Designing an antibody against integration host factor subunit beta

The target is subunit beta of integration host factor, a DNA-bending protein, from Pseudomonas aeruginosa. The site spans the end of a helix, several strands and their connecting loops, and it mixes hydrophobic patches with charged side chains.

Target sequence: MTKSELIERIVTHQGQLSAKDVELAIKTMLEQMSQALATGDRIEIRGFGSFSLHYRAPRVGRNPKTGESVRLDGKFVPHFKPGKELRDRVNEPE

Starting antibody Fv: VH: QVQLQQSGPRLVRPSQTLSLTCAISGDSIRNALYYWSWIRQSPSRGLEWLGRTPSNEDAPNEYAVSVKSRITVNPDTSRNQFTLQLNSVTPEDTALYYCARVKLTPKTSYFDYWGQGTLVTVSS VL: QSALTQPASVSGSPGQSITISCTGTSSDIGYMDWVTWYQQHPDKAPKVLLYYVSERASGVSSRFSGSKSGNTASLTISGLQAEDQADYHCSSLDENNLEVFGGGTKLTVL

Structure prediction before any mutation:
């Protein structure tokens, strides 16, 4: 499911907001979430899950063919941790 | 501006547990761009790193080999602080204790803000 | 794990240059470019000067420079000034990402 398909489903599921209003709300929400993560903040959505950055420290690897040391830079990686309700929901019998 | 404010007792008897608190202002202990460390300083050993806690629960604490069996560093997100607990202290644990923030970068890490220091004496 | 070796003291006259050494092993100083230098004035906490061997922290004078060769890192202070009188500490991460400090060097400005 793409962002456009999600917007369409939201519009279909409720009759109060136009597709244009829903698109703006989703775009703004994703931008605010991205900005929060970029500054090291976390996002907690009760009943759904949380988003945070994980740090991968710089380290040394080796090229297995040459034996040469290879420097691997560290980075921050966005991470989603599902909440209990979401984990339980995806395992419910239909 | 970030400030690290330390508190705790200044005199501890041998075999007891040393407990210190570092309160953070101007930043959040949950800020994923940083880690949080304890470091101590004595005339005989200079600066000695003790351990660190990450901002997120998915990464383990790391401790110096010399104290690993006796040390715990505990984050408290509700109070925006972290604590040092060092068990079974001896007079060799007498030192000036610092907390510090660890700045994380793609290339390296280093201590960019330090607390004011707490001189702890371990004596009968 | 072992402490990094620094001279206990160094001295210099105003306007001179001095160098403080920091010697470790291939498992720390010699492993990667993870050397950091701290300045500590009496009764104050350490303050970062250089990280990544030679990168100056914000607000640090260009009189402070750093280098590394093999297992030895060096801090050089040029144009020595009275306010440079302090203790200087080196540190490195080791190959296990544990922090190792030097014993510290007391700089006296004559």
């Amino acid at each position: 499911m793409t962002k456009s398909e999600l917007i369409e489903r939201i519009v279909t599921h409720q009759g109060q907001l136009s597709a244009k209003d829903v698109e703006l709300a989703i775009k703004t929400m994703l931008e605010q979430m991205s900005q929060a993560l970029a500054t090291g903040d976390r996002i907690e959505i009760r009943g759904f899950g949380s988003f945070s950055l994980h740090y991968r420290a710089p380290r040394v690897g080796r090229n297995p063919k040459t034996g040469e040391s290879v420097r691997l830079d560290g980075k921050f990686v966005p991470h989603f941790k599902p909440g209990k309700e979401l984990r339980d929901r995806v395992n419910e019998p239909e | 501006q970030v400030q690290l404010q330390q508190s705790g007792p200044r005199l501890v008897r041998p075999s007891q547990t040393l407990s210190l608190t570092c309160a953070i202002s101007g930043d959040s202990i949950r800020n994923a761009l940083y880690y949080w460390s304890w470091i101590r300083q004595s005339p005989s050993r200079g600066l000695e790193w003790l351990g660190r806690t990450p901002s997120n629960e998915d990464a383990p604490n790391e401790y110096a080999v010399s104290v690993k069996s006796r040390i715990t560093v505990n984050p408290d997100t509700s109070r925006n602080q972290f604590t040092l607990q060092l068990n079974s202290v001896t007079p060799e644990d007498t030192a000036l204790y610092y907390c510090a923030r660890v700045k994380l970068t793609p290339k390296t890490s280093y201590f960019d803000y330090w607390g004011q220091g707490t001189l702890v004496t371990v004596s009968s | 794990q072992s402490a990094l070796t620094q001279p206990a003291s160094v001295s210099g006259s105003p306007g001179q240059s001095i160098t403080i050494s920091c010697t470790g092993t291939s498992s720390d100083i010699g492993y990667m470019d993870w050397v950091t230098w701290y300045q500590q004035h009496p009764d104050k906490a350490p303050k970062v000067l250089l990280y990544y061997v030679s990168e100056r922290a914000s607000g640090v004078s260009s009189r402070f420079s750093g280098s590394k060769s093999g297992n030895t890192a060096s801090l050089t202070i040029s144009g020595l000034q009275a306010e440079d009188q302090a203790d200087y500490h080196c540190s490195s991460l080791d190959e296990n990402n544990l922090e190792v400090f030097g014993g510290g060097t007391k700089l006296t400005v004559l």

All structures and binding effects described here are computed, and none is measured in an experiment. Antibody residues carry H: for the heavy chain or L: for the light chain, target residues have no prefix, and numbering is sequential along each chain. Each variant is built on and compared with the baseline, the best design so far.

1. In CDR-L1, L:Trp34 rests against the target's Pro58. What happens when L:W34F makes this aromatic side chain smaller? Prediction: The modelled interface improves, and the variant becomes the baseline. L:Phe34 keeps the contact with Pro58, L:Met32 now reaches Pro58 and Arg59, and L:Tyr31 forms a hydrogen bond to the backbone of Val60. The smaller ring probably lets its neighbours settle closer while still giving the proline an aromatic face.

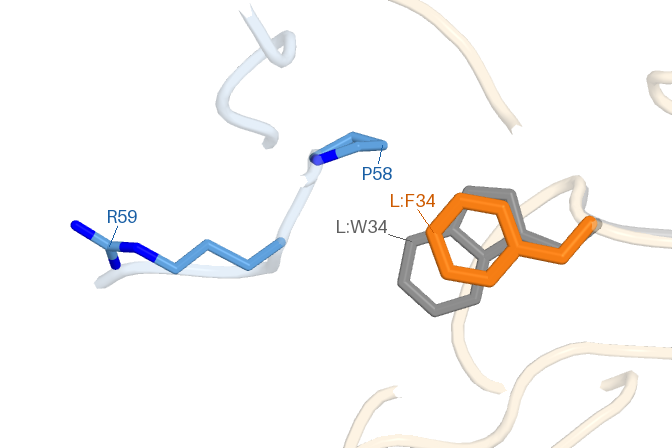
L:W34F beside Pro58 and Arg59, with the old side chain gray, the new one orange and target residues blue. Throughout, dashed lines are the polar contacts of just the one model drawn; the text counts only contacts that most of the models share.

2. H:Tyr35 in CDR-H1 lies against Tyr55, while H:Glu57 in CDR-H2 has no lasting partner in this baseline. How does H:Y35R/H:E57D fare, trading a ring for a positive charge and shortening an acid? Prediction: Predicted binding is slightly improved, and both substitutions are carried forward. H:Arg35 only grazes Tyr55, and H:Asp57 makes no stable contact. The contacts do not explain the gain, and neither substitution can be credited alone.

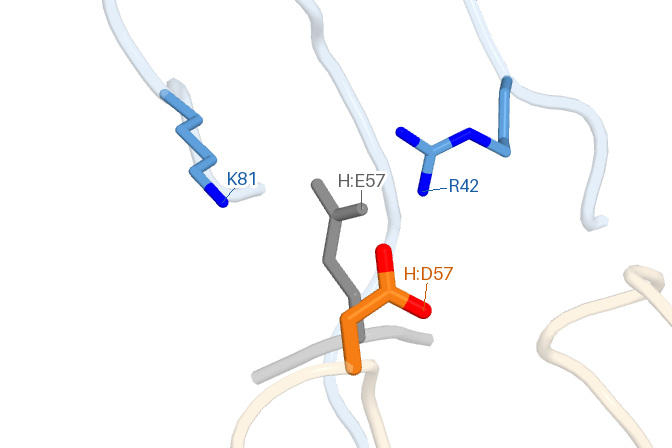
H:E57D, shown with the target's Arg42 and Lys81.

3. H:Ala32 sits against Gly40 and Leu53, with a hydrogen bond between its backbone and that of Gly40. What does the larger hydrophobic side chain of H:A32I do here? Prediction: Predicted affinity decreases sharply, so alanine stays. H:Ile32 keeps the same contacts, but H:Arg30 leaves Arg42 and swaps its salt bridge from Glu44 to Asp41. H:Asn56 gains a hydrogen bond to His54, and H:Asp57 a salt bridge to Arg42. Branched bulk may fit poorly where the backbones meet, forcing the surroundings to rearrange.

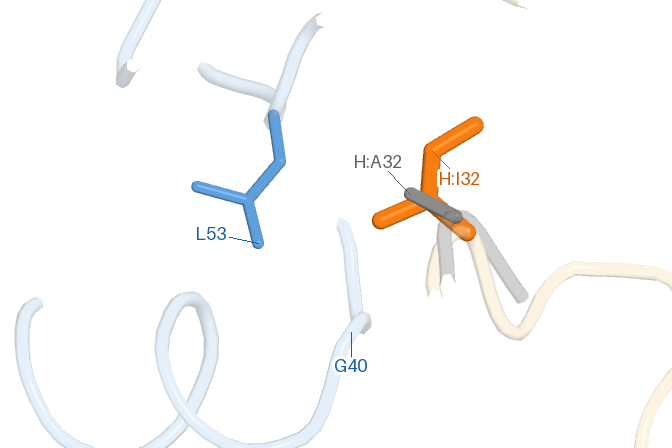
H:A32I with the target's Gly40 and Leu53.

4. H:Asn31 brushes Thr39 and Gly40, and H:Arg35 brushes Tyr55. What follows from lengthening the first and shortening the second in H:N31Q/H:R35V? Prediction: Predicted binding is essentially unchanged, and the baseline stands. H:Gln31 meets Gly40 and hydrogen-bonds to Asp41 and the Thr39 backbone, while H:Val35 has no regular partner. CDR-H2 adds contacts with Tyr55 and Arg42. The new polar bonds may only repay the cost of displacing water.

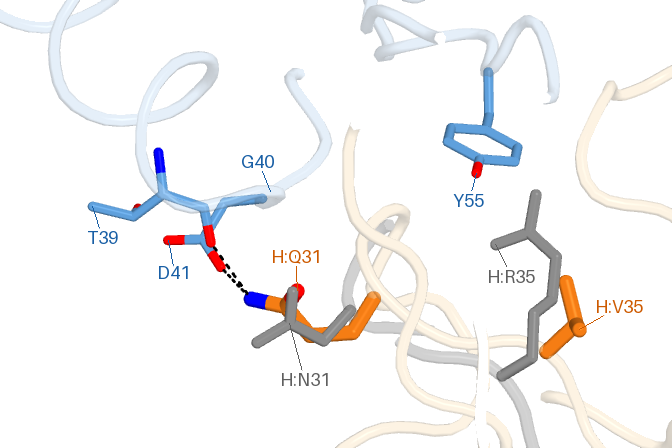
H:N31Q/H:R35V with Thr39, Gly40, Asp41 and Tyr55.

5. In CDR-H3, H:Thr108 makes only glancing contact with Tyr55 and Pro58. Does the more hydrophobic H:T108L make a difference? Prediction: The modelled interface is about as good as before, and threonine is retained. Leucine skims the same residues, while H:Asn56 gains a hydrogen bond to His54. The position seems too peripheral to bury the added surface.

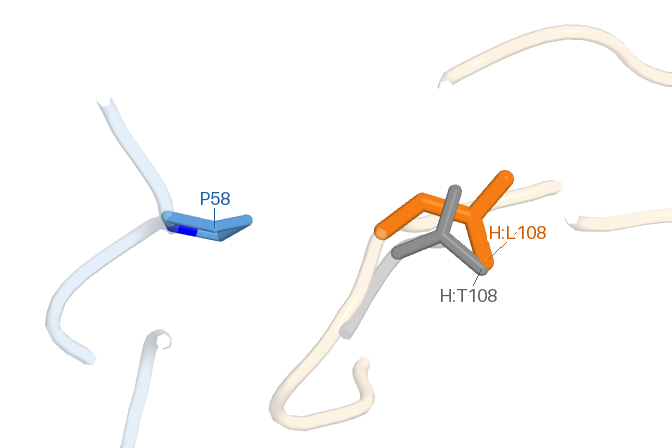
H:T108L near the target's Pro58.

6. H:Ser109 has no consistent contact with the target, whereas L:Asp33 forms a salt bridge with Arg71. What if both become threonine, in H:S109T/L:D33T? Prediction: The modelled interface deteriorates, and the pair is dropped. H:Thr109 touches Tyr55 and L:Thr33 touches Val60, but the salt bridge is gone. Among other shifts, L:Tyr31 loses its hydrogen bond to Val60 and H:Ala32 parts from Leu53. Losing the charge pair is a plausible cause, though the two substitutions are not separated.

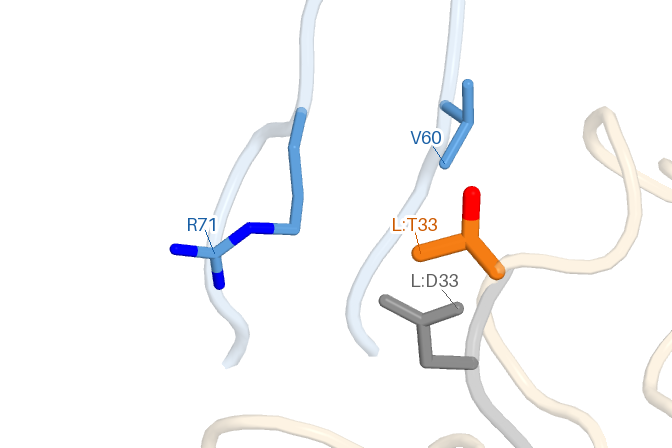
L:D33T with the target's Val60 and Arg71.

7. L:Met32 lies across Pro58, Arg59, Val60 and Arg71, while L:Asn97 in CDR-L3 just reaches Ala57. What comes of L:M32V/L:N97M, which removes a methionine from one loop and adds one to another? Prediction: Predicted binding is greatly reduced, and neither substitution is kept. L:Val32 holds only Val60, while L:Met97 takes up Pro58 and Arg59, and CDR-H2 gains polar contacts with His54 and Lys81. A short, branched valine probably cannot cover this surface as methionine does, although L:Met97 may share the blame.

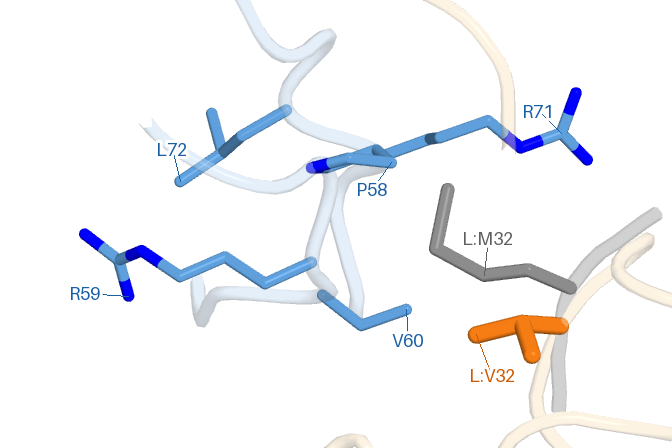
L:M32V with Pro58, Arg59, Val60, Arg71 and Leu72.

8. H:Leu33 nestles against Thr39, Gly40 and Phe76, and H:Arg35 lightly touches Tyr55. How does the interface respond to H:L33M/H:R35L? Prediction: Predicted affinity holds about level, leaving the baseline in place. H:Met33 keeps leucine's partners and adds Leu53, while H:Leu35 makes no lasting contact. Hydrogen bonds to the backbones of Thr39 and Tyr55 appear elsewhere, but packing is lost between H:Arg30 and Arg42 and between H:Ala32 and Gly40. Gains and losses may cancel.

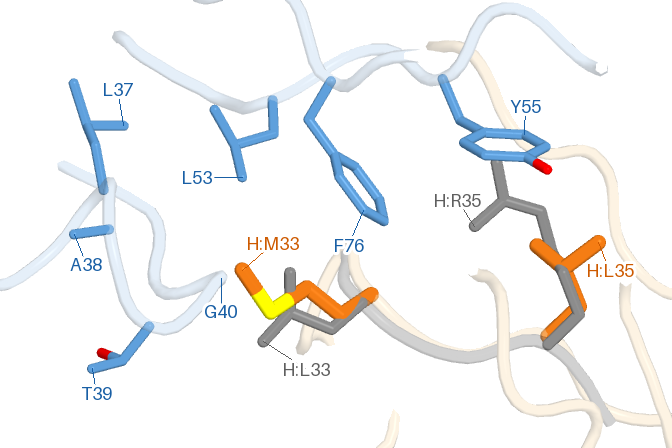
H:L33M/H:R35L with Leu37 through Gly40, Leu53, Tyr55 and Phe76.

9. Take H:Leu33 again, still against Thr39, Gly40 and Phe76. What does an aromatic ring do there, in H:L33F? Prediction: Predicted affinity increases, and the substitution joins the baseline. H:Phe33 keeps those contacts and extends to Ala38 and Leu53. H:Asn31 also bonds to the Thr39 backbone, and H:Asp57 pairs with Arg42. Since the methionine variant reaches Leu53 without a net benefit, the advantage probably lies in how a broad, rigid ring fills this patch.

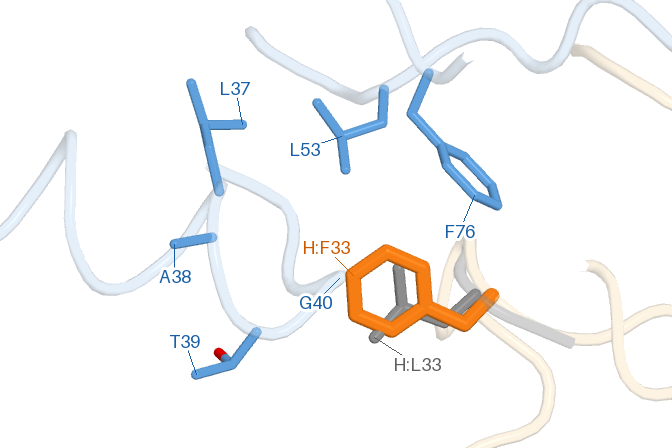
H:L33F with Leu37 through Gly40, Leu53 and Phe76.

10. H:Ser55 in CDR-H2 is only just in contact with the target's Tyr55. What is the effect of removing its side chain with H:S55G? Prediction: There is no appreciable change in predicted binding, so serine remains. Glycine has no steady partner. H:Asp58 turns from Lys81 to Arg42 and His54, as H:Asp57 and H:Asn56 release those residues. The loop appears to have alternative arrangements of similar worth.

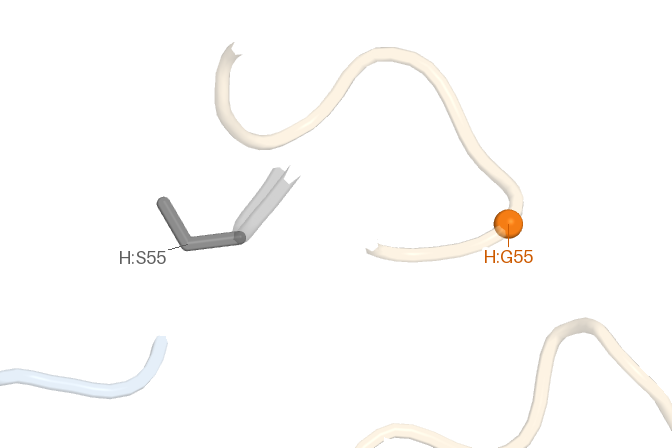
H:S55G, with the old binder laid onto the new pose and no target residue close enough to draw.

11. H:Pro106 in CDR-H3 forms a backbone-to-backbone hydrogen bond with Gly74. What happens when H:P106K replaces its ring with a flexible, charged chain? Prediction: The modelled interface neither improves nor deteriorates noticeably, and proline stays. H:Lys106 preserves the bond and leans on Gly74, while L:Tyr52 engages Arg71. The swap is probably tolerated because either residue can supply the backbone carbonyl.

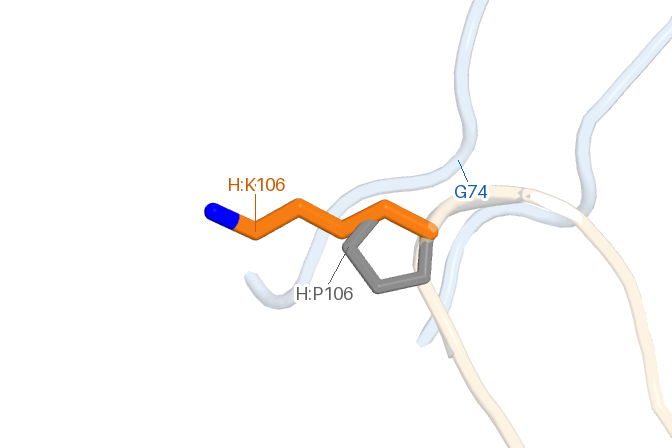
H:P106K beside the target's Gly74.

12. H:Asn56 rests on His54. Does a negative charge of nearly the same shape, H:N56D, alter the picture? Prediction: Predicted binding is about the same, and the substitution is not adopted. H:Asp56 still meets His54. H:Asp57 switches from Arg42 to Lys81, which H:Asp58 gives up, and L:Met32 loses touch with Arg71. The contact with His54 seems to depend little on charge.

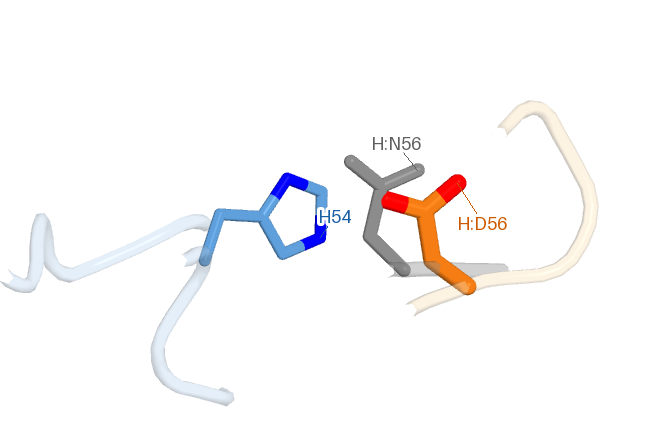
H:N56D beside the target's His54.

13. With H:Asn56 still against His54, what about the imidazole ring of H:N56H? Prediction: Predicted affinity scarcely moves, and asparagine is kept. H:His56 lies against His54, and the salt bridge from H:Asp57 to Arg42 disappears. Amide, acid and ring all serve similarly, which suggests an undemanding contact.

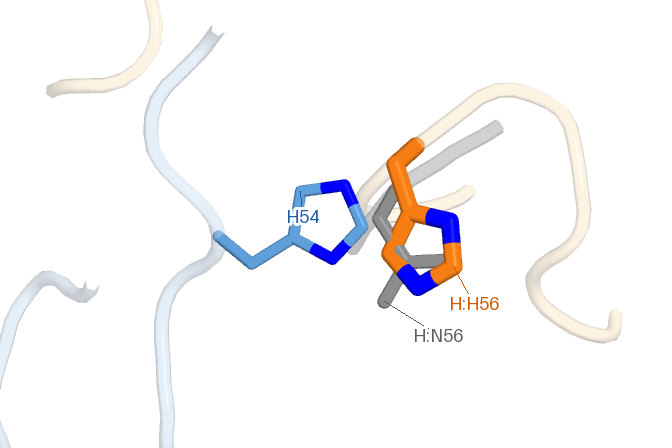
H:N56H beside the target's His54.

14. H:Phe33 covers Ala38, Thr39, Gly40, Leu53 and Phe76, and H:Asn56 touches His54. Where does H:F33L/H:N56H leave the design? Prediction: Predicted binding is slightly reduced, and the baseline holds. H:His56 keeps His54, but leucine gives up Ala38 and Leu53. H:Asn31 also loses its hold on Thr39 and Gly40, and H:Lys107 its packing against Asp73. Because H:N56H alone is neutral, the decline most likely comes from removing the phenylalanine.

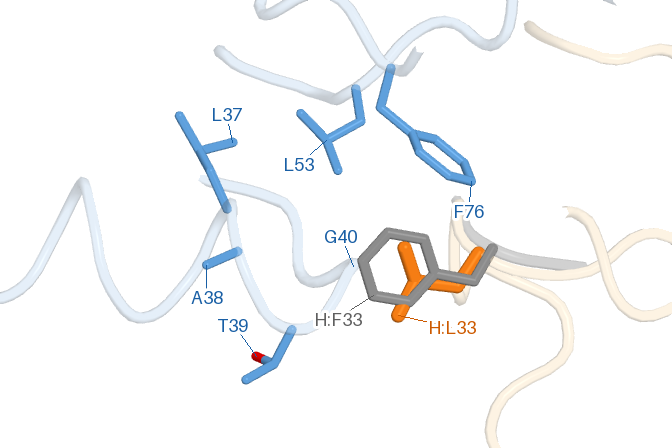
H:F33L with Leu37 through Gly40, Leu53 and Phe76.

15. H:Thr105 in CDR-H3 hydrogen-bonds through its backbone to Tyr55. What does a much larger side chain bring, in H:T105W? Prediction: The modelled interface deteriorates severely, so threonine stays. H:Trp105 reaches Phe76, but the bond to Tyr55 is lost, along with the bond from H:Pro106 to Gly74 and the packing of H:Lys107 against Asp73. The indole probably pushes the loop out of position, and new light-chain contacts with Arg59 and Arg71 do not compensate.

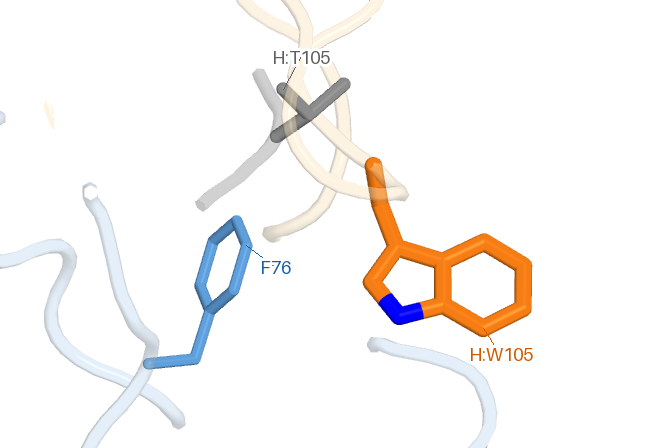
H:T105W with the target's Phe76.

16. L:Asp33 makes its salt bridge with Arg71. What results from reversing its charge with L:D33R? Prediction: Predicted affinity decreases steeply, and aspartate is retained. The complex cannot be modelled reliably, so no new contacts can be assigned. Repulsion from Arg71 is a reasonable inference, consistent with the milder decline of the variant that has a neutral threonine here.

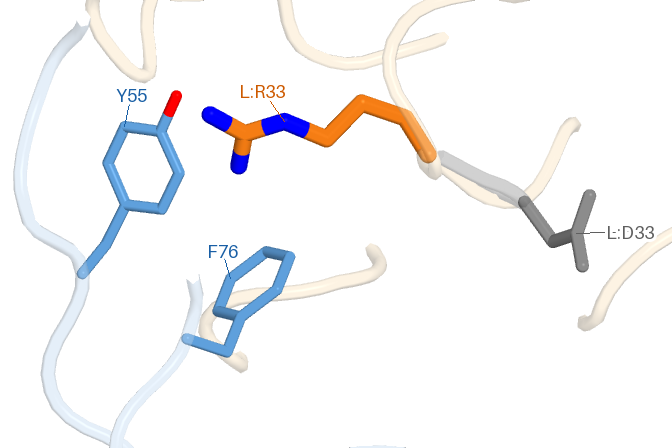
L:D33R, with the old binder laid onto the new pose and the target's Tyr55 and Phe76 drawn.

The best design overall is variant 9, which carries H:L33F/H:Y35R/H:E57D/L:W34F. Its predicted binding is greatly improved over the start, and its interface is modelled with confidence.

Final antibody Fv: VH: QVQLQQSGPRLVRPSQTLSLTCAISGDSIRNAFYRWSWIRQSPSRGLEWLGRTPSNDDAPNEYAVSVKSRITVNPDTSRNQFTLQLNSVTPEDTALYYCARVKLTPKTSYFDYWGQGTLVTVSS VL: QSALTQPASVSGSPGQSITISCTGTSSDIGYMDFVTWYQQHPDKAPKVLLYYVSERASGVSSRFSGSKSGNTASLTISGLQAEDQADYHCSSLDENNLEVFGGGTKLTVL

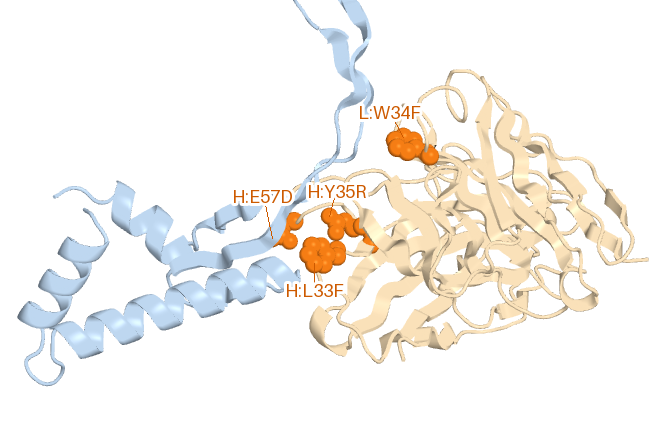
The whole final complex, with the target pale blue, the binder pale orange and side chains that differ from the start as orange spheres.

What, then, does this target want from a binder? The predictions favor aromatic rings sized to their patches: phenylalanine at H:33 to span the surface from Ala38 and Gly40 to Leu53 and Phe76, and phenylalanine over tryptophan at L:34 against Pro58. They also favor an acid at L:33 facing Arg71 and, on the evidence of a paired substitution, a long, flexible methionine at L:32. Where the binder's backbone bonds to the target at H:32 and H:105, compact alanine and threonine are preferred. H:Arg30 with Glu44, H:Leu104 with Tyr55 and Phe76, H:Lys107 with Asp73 and L:Tyr31 with Val60 also support the modelled interface, though no variant tests them.

The predictions are more permissive at H:31, H:35, H:55, H:56, H:106 and H:108, and extra contacts alone do not guarantee higher predicted affinity. They argue against adding bulk at H:32 or H:105, against removing or reversing the charge at L:33 and, less certainly, against shortening L:Met32.